The target was an Immunity protein 30 domain-containing protein from an unclassified Prasinovirus.

Target sequence: MFNVLSNFSLTKIWAKMCHEKNYRDLLKLIEEGDYVELKSWGKEIVEYIDYEMRNETDNYLMYQIGSHKDHTKGRILFQIFKSVCDEMSPYHWSEIMALMGQSLMRASVEIQNIKLLEHAMCHVDEIYLERLLHEIDAPEVSKWYDENFIVT

Starting minibinder: VLSHSEALDILLDIIQAKEAAVAASGGDDSEELDEFRDALLDLFEEYMDANEDSPYARFQRRRRRRR

Computed backbone of the complex, before any changes:
Amino acid sequence: MFNVLSNFSLTKIWAKMCHEKNYRDLLKLIEEGDYVELKSWGKEIVEYIDYEMRNETDNYLMYQIGSHKDHTKGRILFQIFKSVCDEMSPYHWSEIMALMGQSLMRASVEIQNIKLLEHAMCHVDEIYLERLLHEIDAPEVSKWYDENFIVT
Amino acid sequence: VLSHSEALDILLDIIQAKEAAVAASGGDDSEELDEFRDALLDLFEEYMDANEDSPYARFQRRRRRRR
Repeated sequence: MFNVLSNFSLTKIWAKMCHEKNYRDLLKLIEEGDYVELKSWGKEIVEYIDYEMRNETDNYLMYQIGSHKDHTKGRILFQIFKSVCDEMSPYHWSEIMALMGQSLMRASVEIQNIKLLEHAMCHVDEIYLERLLHEIDAPEVSKWYDENFIVT
Repeated sequence: VLSHSEALDILLDIIQAKEAAVAASGGDDSEELDEFRDALLDLFEEYMDANEDSPYARFQRRRRRRR
């Protein structure tokens, strides 16, 4: 059977299934903190990020990077994503962060990873951080924000 | 001047060399490794800030000027 609408729908379903598999594989590497192996997956990283740039999603991969319980590993993973996207993505990093920066910010606040939060603040308005601090119990972030952004 | 990718490759090579050295000594120095990785990341970010027009450096200047 051939139908332009049907072919588009099947192509979209196949693309979604492929990117869901990539998400699960990438998530496993992120959770394990295997940054050497993850860097070798540069093409898969960019393909998944490019998919996220074109499609609405509830759970950006950037949130998973920002949520890493080991703050240092989360910082390394972030730099790997930036490096591979800078080299291979058709989108500029500022465009990627314009879409995904709020996810990084929320995750960073939730686990109080201040070094990652600083990267998100390069791209996300501090008004959003203020709203997050009313919603999320993050006393170390609140203290840091008061010390660095509230003029005395 | 190194690109972000070139500097990151060096960072990861140094981290892996340190991890191998700690493993070879048989020590349980997980806290030492964490401190080493954090310090190296801080240096990496300082290098990138000094050697490219980084969003972070522009953010810090904007923050100071707001008050």

None of these binders was made or assayed, and all structures and effects on binding are predictions.

The first design put asparagine in place of the binder's Tyr56, which hydrogen-bonded to target Glu118 and lay against Cys122, and leucine in place of Arg66, which paired with target Glu126. Predicted binding was about unchanged, and the starting binder remained the template for further edits. Asn56 kept only the Cys122 contact and Leu66 grazed Asn148, suggesting that neither lost polar interaction was essential.

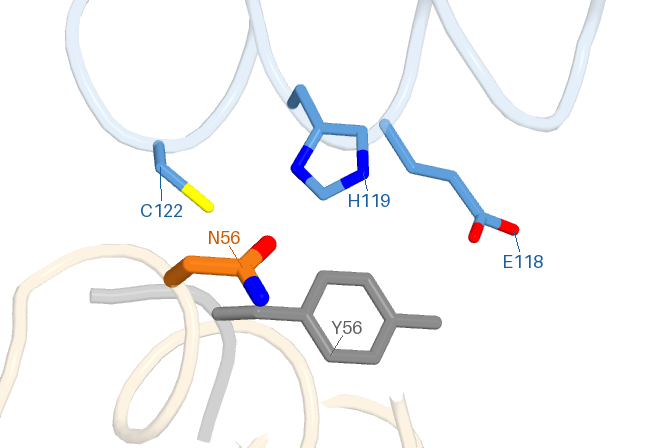
Asparagine (orange) in place of Tyr56 (gray), near target Glu118, His119 and Cys122 (blue). In every panel, a dashed line is a polar contact in that particular model; a bond that most other predictions lack is treated as absent in the text.

The next design had glutamine in place of Leu41, which rested against target Thr72, Arg75 and Ile76, and isoleucine in place of Asp42, which formed salt bridges with Arg75 and Lys115. Per the model, affinity probably fell sharply, and no reliable placement emerged. Lost hydrophobic packing, lost charge pairing or both could have been responsible.

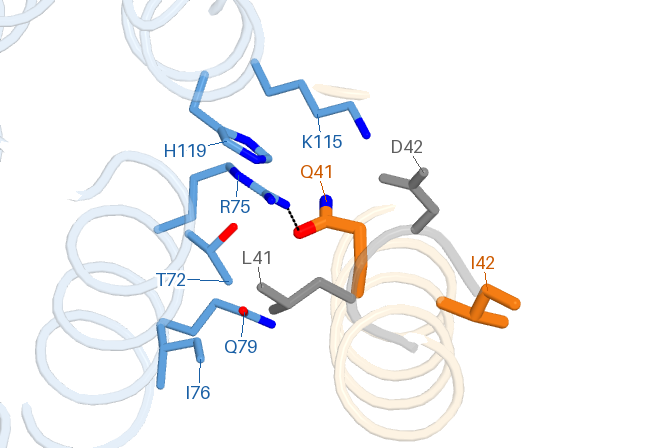
Glutamine at 41 and isoleucine at 42, near target Arg75, Ile76 and Lys115.

Arginine was then tried alone in place of Tyr56, the neighbor of target Glu118 and Cys122. With this edit applied, predicted binding was enhanced, and the design became the template. Arg56 formed a salt bridge with Glu118 and lay along His119 and Cys122. A long, positively charged side chain apparently suited this acidic spot.

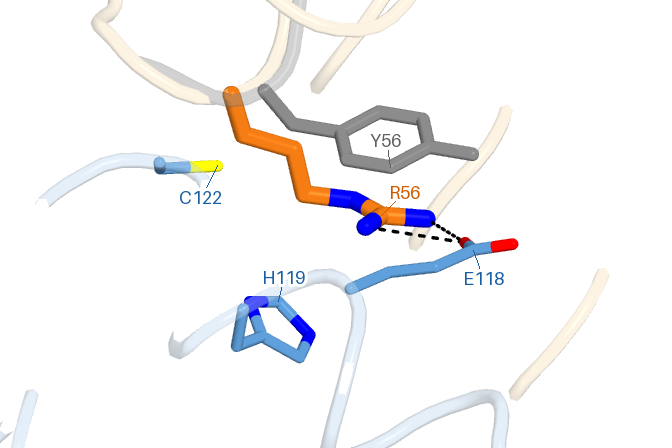
Arginine in place of Tyr56, near target Glu118, His119 and Cys122.

Aspartate was put in place of Leu8, which sat against target Gln79 and Ile80 from the binder's first helix. Under this edit, the modelled interface became much weaker, and the binder could not be docked with confidence. Burying a short, charged side chain beside Ile80 was probably costly.

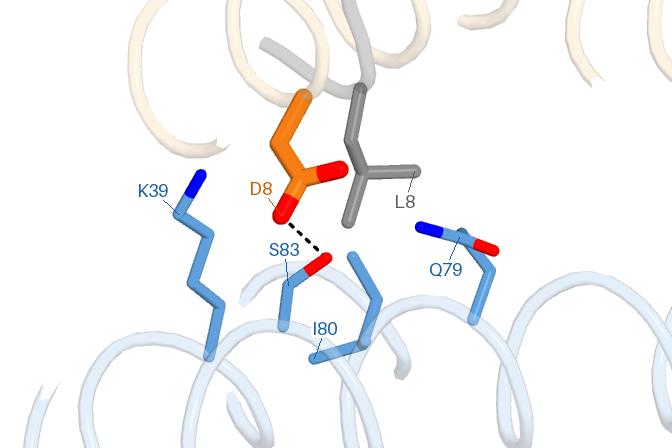
Aspartate in place of Leu8, near target Gln79 and Ile80.

One design combined tyrosine in place of Asp42, the partner of target Arg75 and Lys115, with histidine in place of Phe44, which lay against Gln79. Computed affinity decreased greatly relative to the template. Tyr42 only brushed Arg75, His44 only brushed Gln79, and hydrogen bonds to target Tyr35 and Thr72 disappeared. Losing the acid or the hydrophobic ring could each have loosened the second helix.

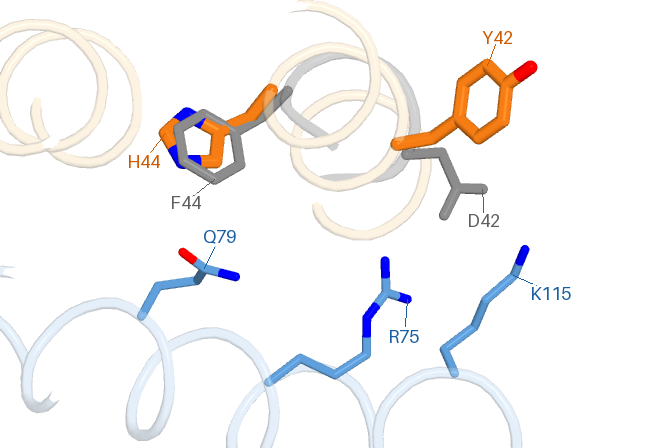
Tyrosine at 42 and histidine at 44, near target Arg75, Gln79 and Lys115.

Arginine was introduced in place of Gln60, which hydrogen-bonded to target Glu118 in the template. The predicted outcome was essentially no change, and the edit was not kept. Arg60 formed a salt bridge with Glu118, which perhaps added little because the binder's Arg56 already paired with that residue.

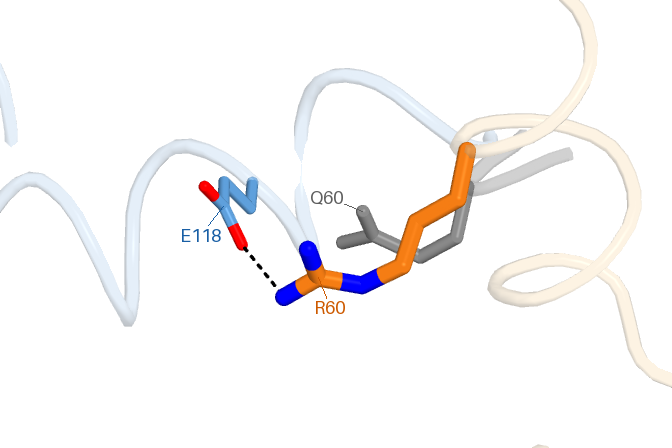
Arginine in place of Gln60, near target Glu118.

Leucine in place of Ile15, which touched target Tyr35, was paired with glutamate in place of Asp38, which bonded to Thr72 and Arg75. According to the model, the pair probably boosted affinity, and both edits entered the template. Leu15 stayed against Tyr35, while Glu38 made only faint contact with Thr72 and Arg75. The binder's Arg37 moved from Thr72 to hydrogen-bond and stack with Tyr35, although this brought it near the like-charged Lys73. That rearrangement may have helped, as may the greater helix propensity of both new residues.

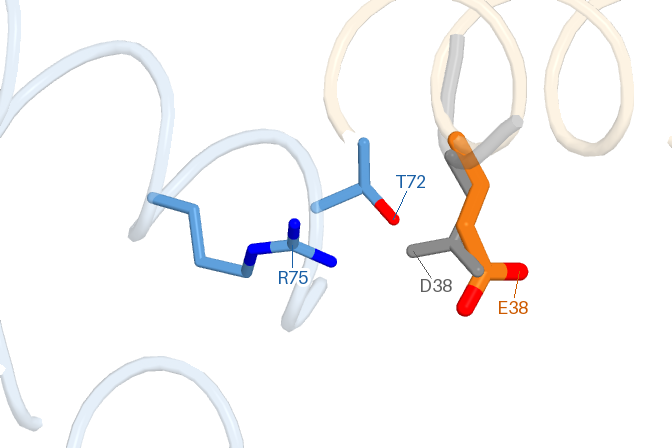
Glutamate in place of Asp38, near target Thr72 and Arg75.

The next design carried tyrosine in place of His4, which hydrogen-bonded to target Gln79 and nestled against Gln79, Lys82 and Ser83, and glutamate in place of Met48, which had no stable target contact. With these edits, binding was predicted to be reduced. Tyr4 kept the hydrogen bond but no longer packed against Gln79, and Glu48 skimmed Gln79 and His119. The binder's Asp42 also lost Lys115, and Glu45 lost Gln79, so a disturbed polar network may have contributed.

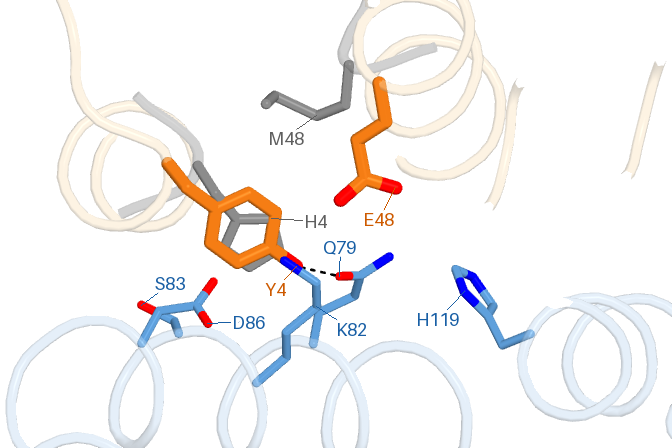
Tyrosine at 4 and glutamate at 48, near target Gln79, Lys82, Ser83 and His119.

Methionine was put in place of Arg37, which bonded to target Tyr35 near Lys73, and tryptophan in place of Leu41, which contacted Arg75 and Ile76. The computed interface became weaker. Met37 shifted to Thr72 and Lys73, while Trp41 retained leucine's partners. The links from binder Asp42 to Lys115 and from Glu45 to Gln79 were again lost, possibly because the bulky ring displaced the helix.

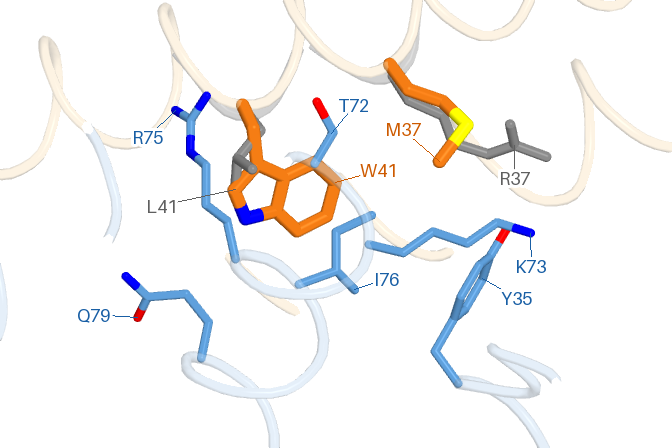
Methionine at 37 and tryptophan at 41, near target Tyr35, Lys73, Arg75 and Ile76.

Another design had glutamate in place of Leu12, which lay among target Tyr35, Lys39 and Ile80, and proline in place of Leu41, beside Arg75 and Ile76. Predicted affinity dropped far below the template's, and no dependable complex was obtained. Glutamate put charge into a hydrophobic contact and proline tends to break helices, so either could have been the cause.

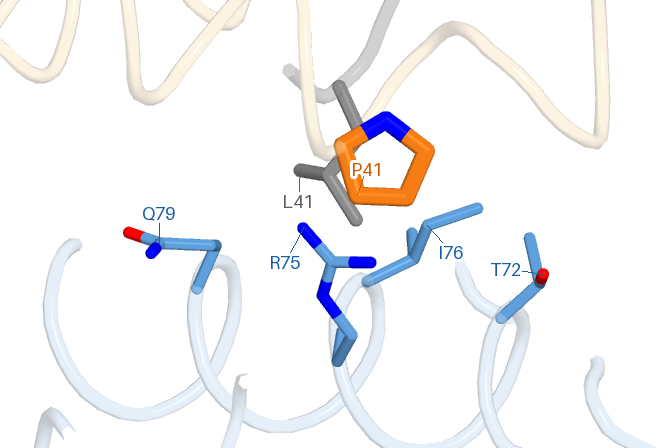
Proline in place of Leu41, near target Arg75 and Ile76.

Serine was introduced in place of Gly27, a loop residue without lasting target contact, and tyrosine in place of Phe59, which sat against target Glu118, Met121, Cys122 and Phe149. The modelled outcome was an improvement, and both edits were carried forward. Ser27 remained free of the target, Tyr59 kept the same neighbors, and the binder's Arg56 lost its salt bridge to Glu118. These contacts did not explain the gain.

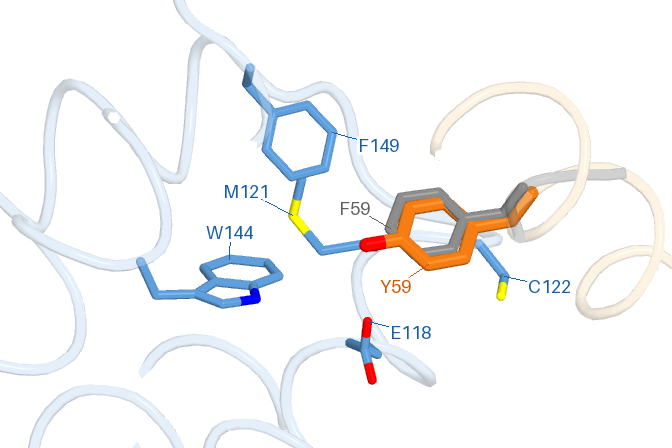
Tyrosine in place of Phe59, near target Glu118, Met121, Cys122 and Phe149.

Tyrosine in place of His4, at target Gln79, Lys82 and Ser83, was next combined with serine in place of Ala50, which made no consistent target contact. The model indicated that this probably lowered affinity substantially. Tyr4 again gave up packing against Gln79, and Ser50 stayed off the target. The contacts did not account for so large a drop, though serine may have destabilized the second helix.

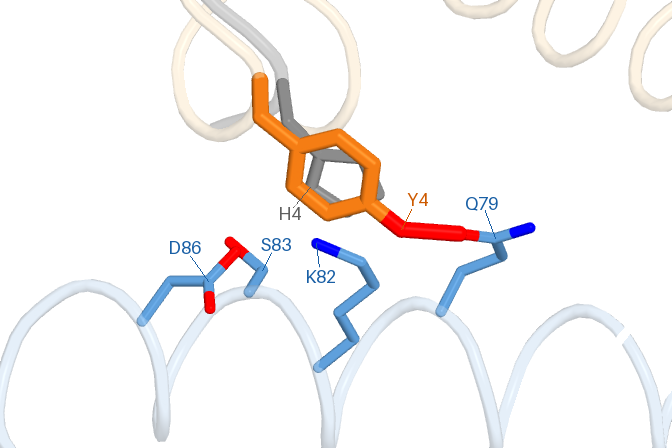
Tyrosine in place of His4, near target Gln79, Lys82 and Ser83.

Aspartate was put in place of Leu12, amid target Tyr35, Lys39 and Ile80, and phenylalanine in place of Tyr59, on the patch around Met121 and Phe149. With these edits applied, expected binding was greatly reduced. Asp12 made only glancing contact with Tyr35, Val36 and Lys39, and Phe59 lost Met121 and Cys122. Since earlier templates had accommodated Phe59, the charge at position 12 was the likelier main cause.

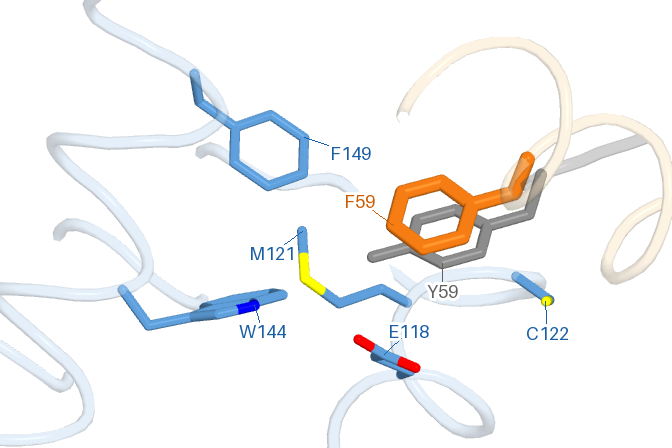
Phenylalanine in place of Tyr59, near target Glu118, Met121, Cys122 and Phe149.

Tyrosine in place of His4, the residue bonded to target Gln79, was then examined alone. Under this edit, the predicted interface became weaker. Tyr4 held the hydrogen bond and the contacts with Lys82 and Ser83 but lost packing against Gln79, and a new bond from binder Tyr59 to Glu118 did not compensate. The smaller histidine ring seemed to fit this site better.

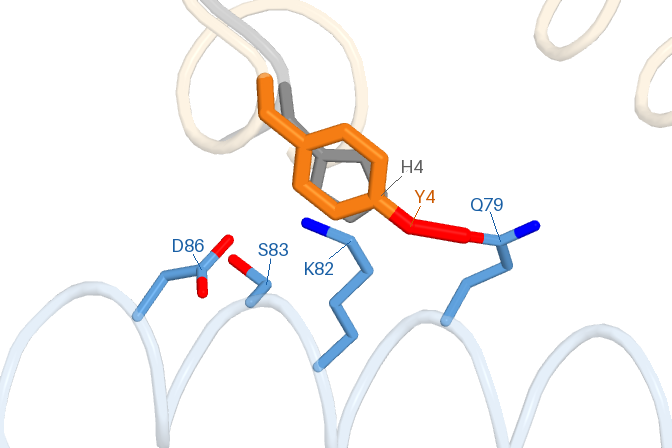
Tyrosine in place of His4, beside target Gln79, Lys82, Ser83 and Asp86.

A further design joined methionine in place of Val1, which had no regular target partner, to tyrosine in place of His4, beside target Gln79. Computed affinity decreased relative to the template. Met1 found no partner either, Tyr4 behaved as before, and binder Arg37 stopped stacking on Tyr35. The tyrosine edit was probably enough to explain the decline.

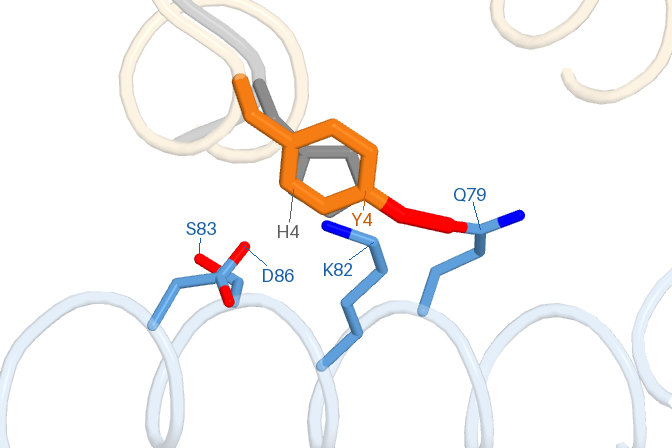
Tyrosine in place of His4, with target Gln79, Lys82 and Ser83.

Tyrosines were introduced in place of both His4, at target Gln79, and Glu45, which formed a salt bridge with Arg75 and hydrogen bonds with Gln79 and His119. The predicted outcome was a steep decline, with no trustworthy binding arrangement. This exceeded the effect of Tyr4 alone, suggesting that Glu45 was an important polar anchor.

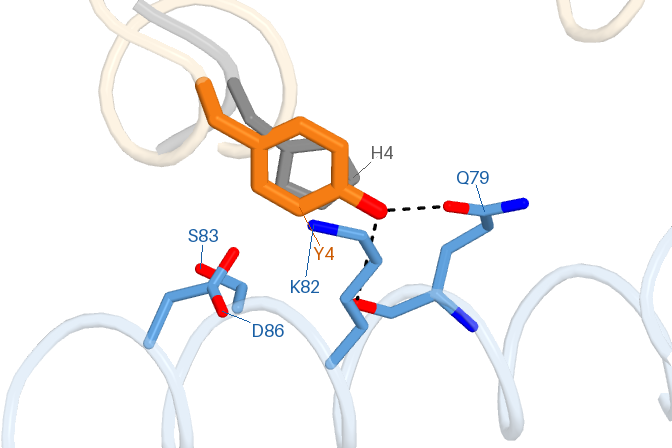
Tyrosine in place of His4, close to target Gln79, Lys82 and Ser83.

Aspartate in place of Arg64, which did not steadily touch the target, accompanied tyrosine in place of His4, against target Gln79. Per the model, affinity was probably lowered. Asp64 stayed clear of the target, and binder Arg62 gained a hydrogen bond to the backbone of Met121. The result resembled that of Tyr4 alone, implying little effect from position 64.

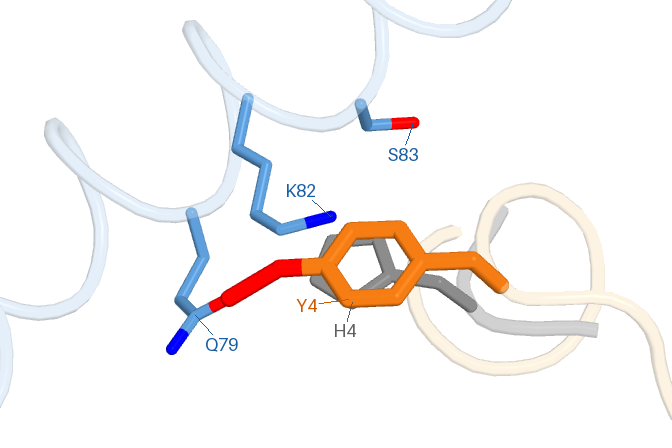
Tyrosine in place of His4, alongside target Gln79, Lys82 and Ser83.

Threonine was put in place of Glu19, which hydrogen-bonded to and lay against target Tyr35, and asparagine in place of Leu41, beside Arg75 and Ile76. With these edits, predicted binding was severely reduced, and the binder's position became uncertain. Threonine may have been too short to reach Tyr35, and asparagine too polar for Ile76.

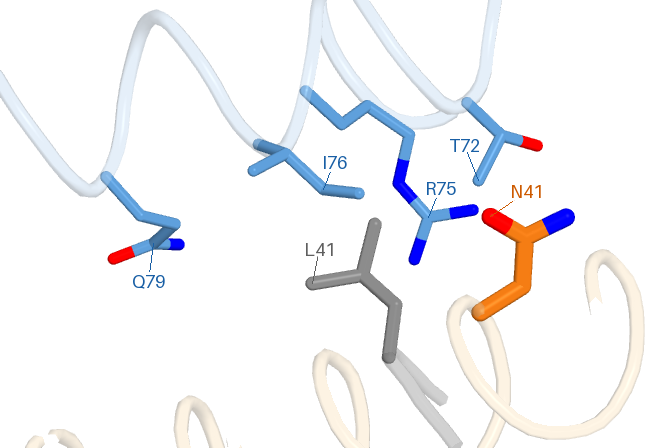
Asparagine in place of Leu41, overlaid on the template's pose, near target Arg75 and Ile76.

Isoleucine in place of Phe44, which rested on target Gln79, was combined with glutamine in place of Arg56, which lay along His119 and Cys122. The modelled interface became far weaker. Ile44 had no stable target contact, and Gln56 retained only Cys122. Because asparagine had been tolerated at 56 in the first design, losing the Phe44 ring may have mattered more, although the edits were not separated.

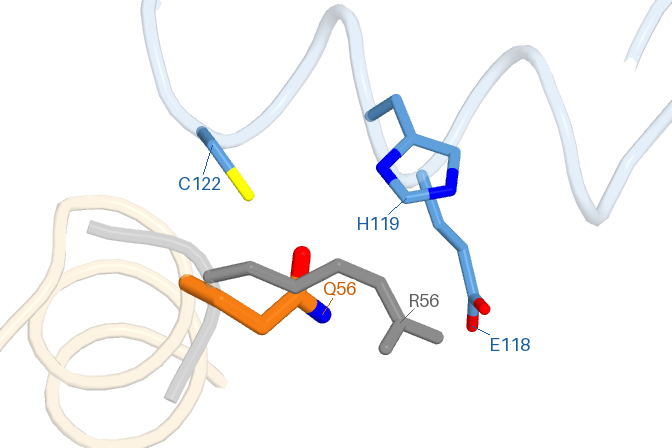
Glutamine in place of Arg56, near target Glu118, His119 and Cys122.

The best design carried Leu15, Ser27, Glu38, Arg56 and Tyr59. It had a confidently modelled interface and was predicted to bind far better than the starting binder.

Final sequence: VLSHSEALDILLDILQAKEAAVAASGSDDSEELDEFREALLDLFEEYMDANEDSPRARYQRRRRRRR

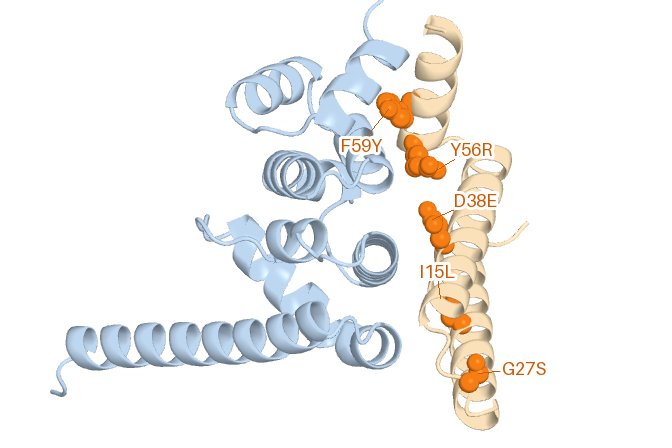
The final complex, with the target pale blue, the binder pale orange and side chains that differ from the start as orange spheres.

On the binder's first helix, the predictions favored histidine over tyrosine at position 4, against target Gln79, and leucines at 8 and 12, covering Ile80 and Tyr35. On the second, they favored leucine at 41 against target Ile76 and phenylalanine at 44 against Gln79, with acids at 42 and 45 facing Arg75, Lys115 and His119. On the third, they favored arginine at 56, near target His119 and Cys122, and tyrosine at 59, over Met121 and Phe149. Apart from positions 4, 8 and 56, these preferences rested on paired edits. The predictions argued against acids at 8 or 12, against polar residues, proline or tryptophan at 41, and against trading the acids at 42 and 45 for hydrophobic or aromatic side chains.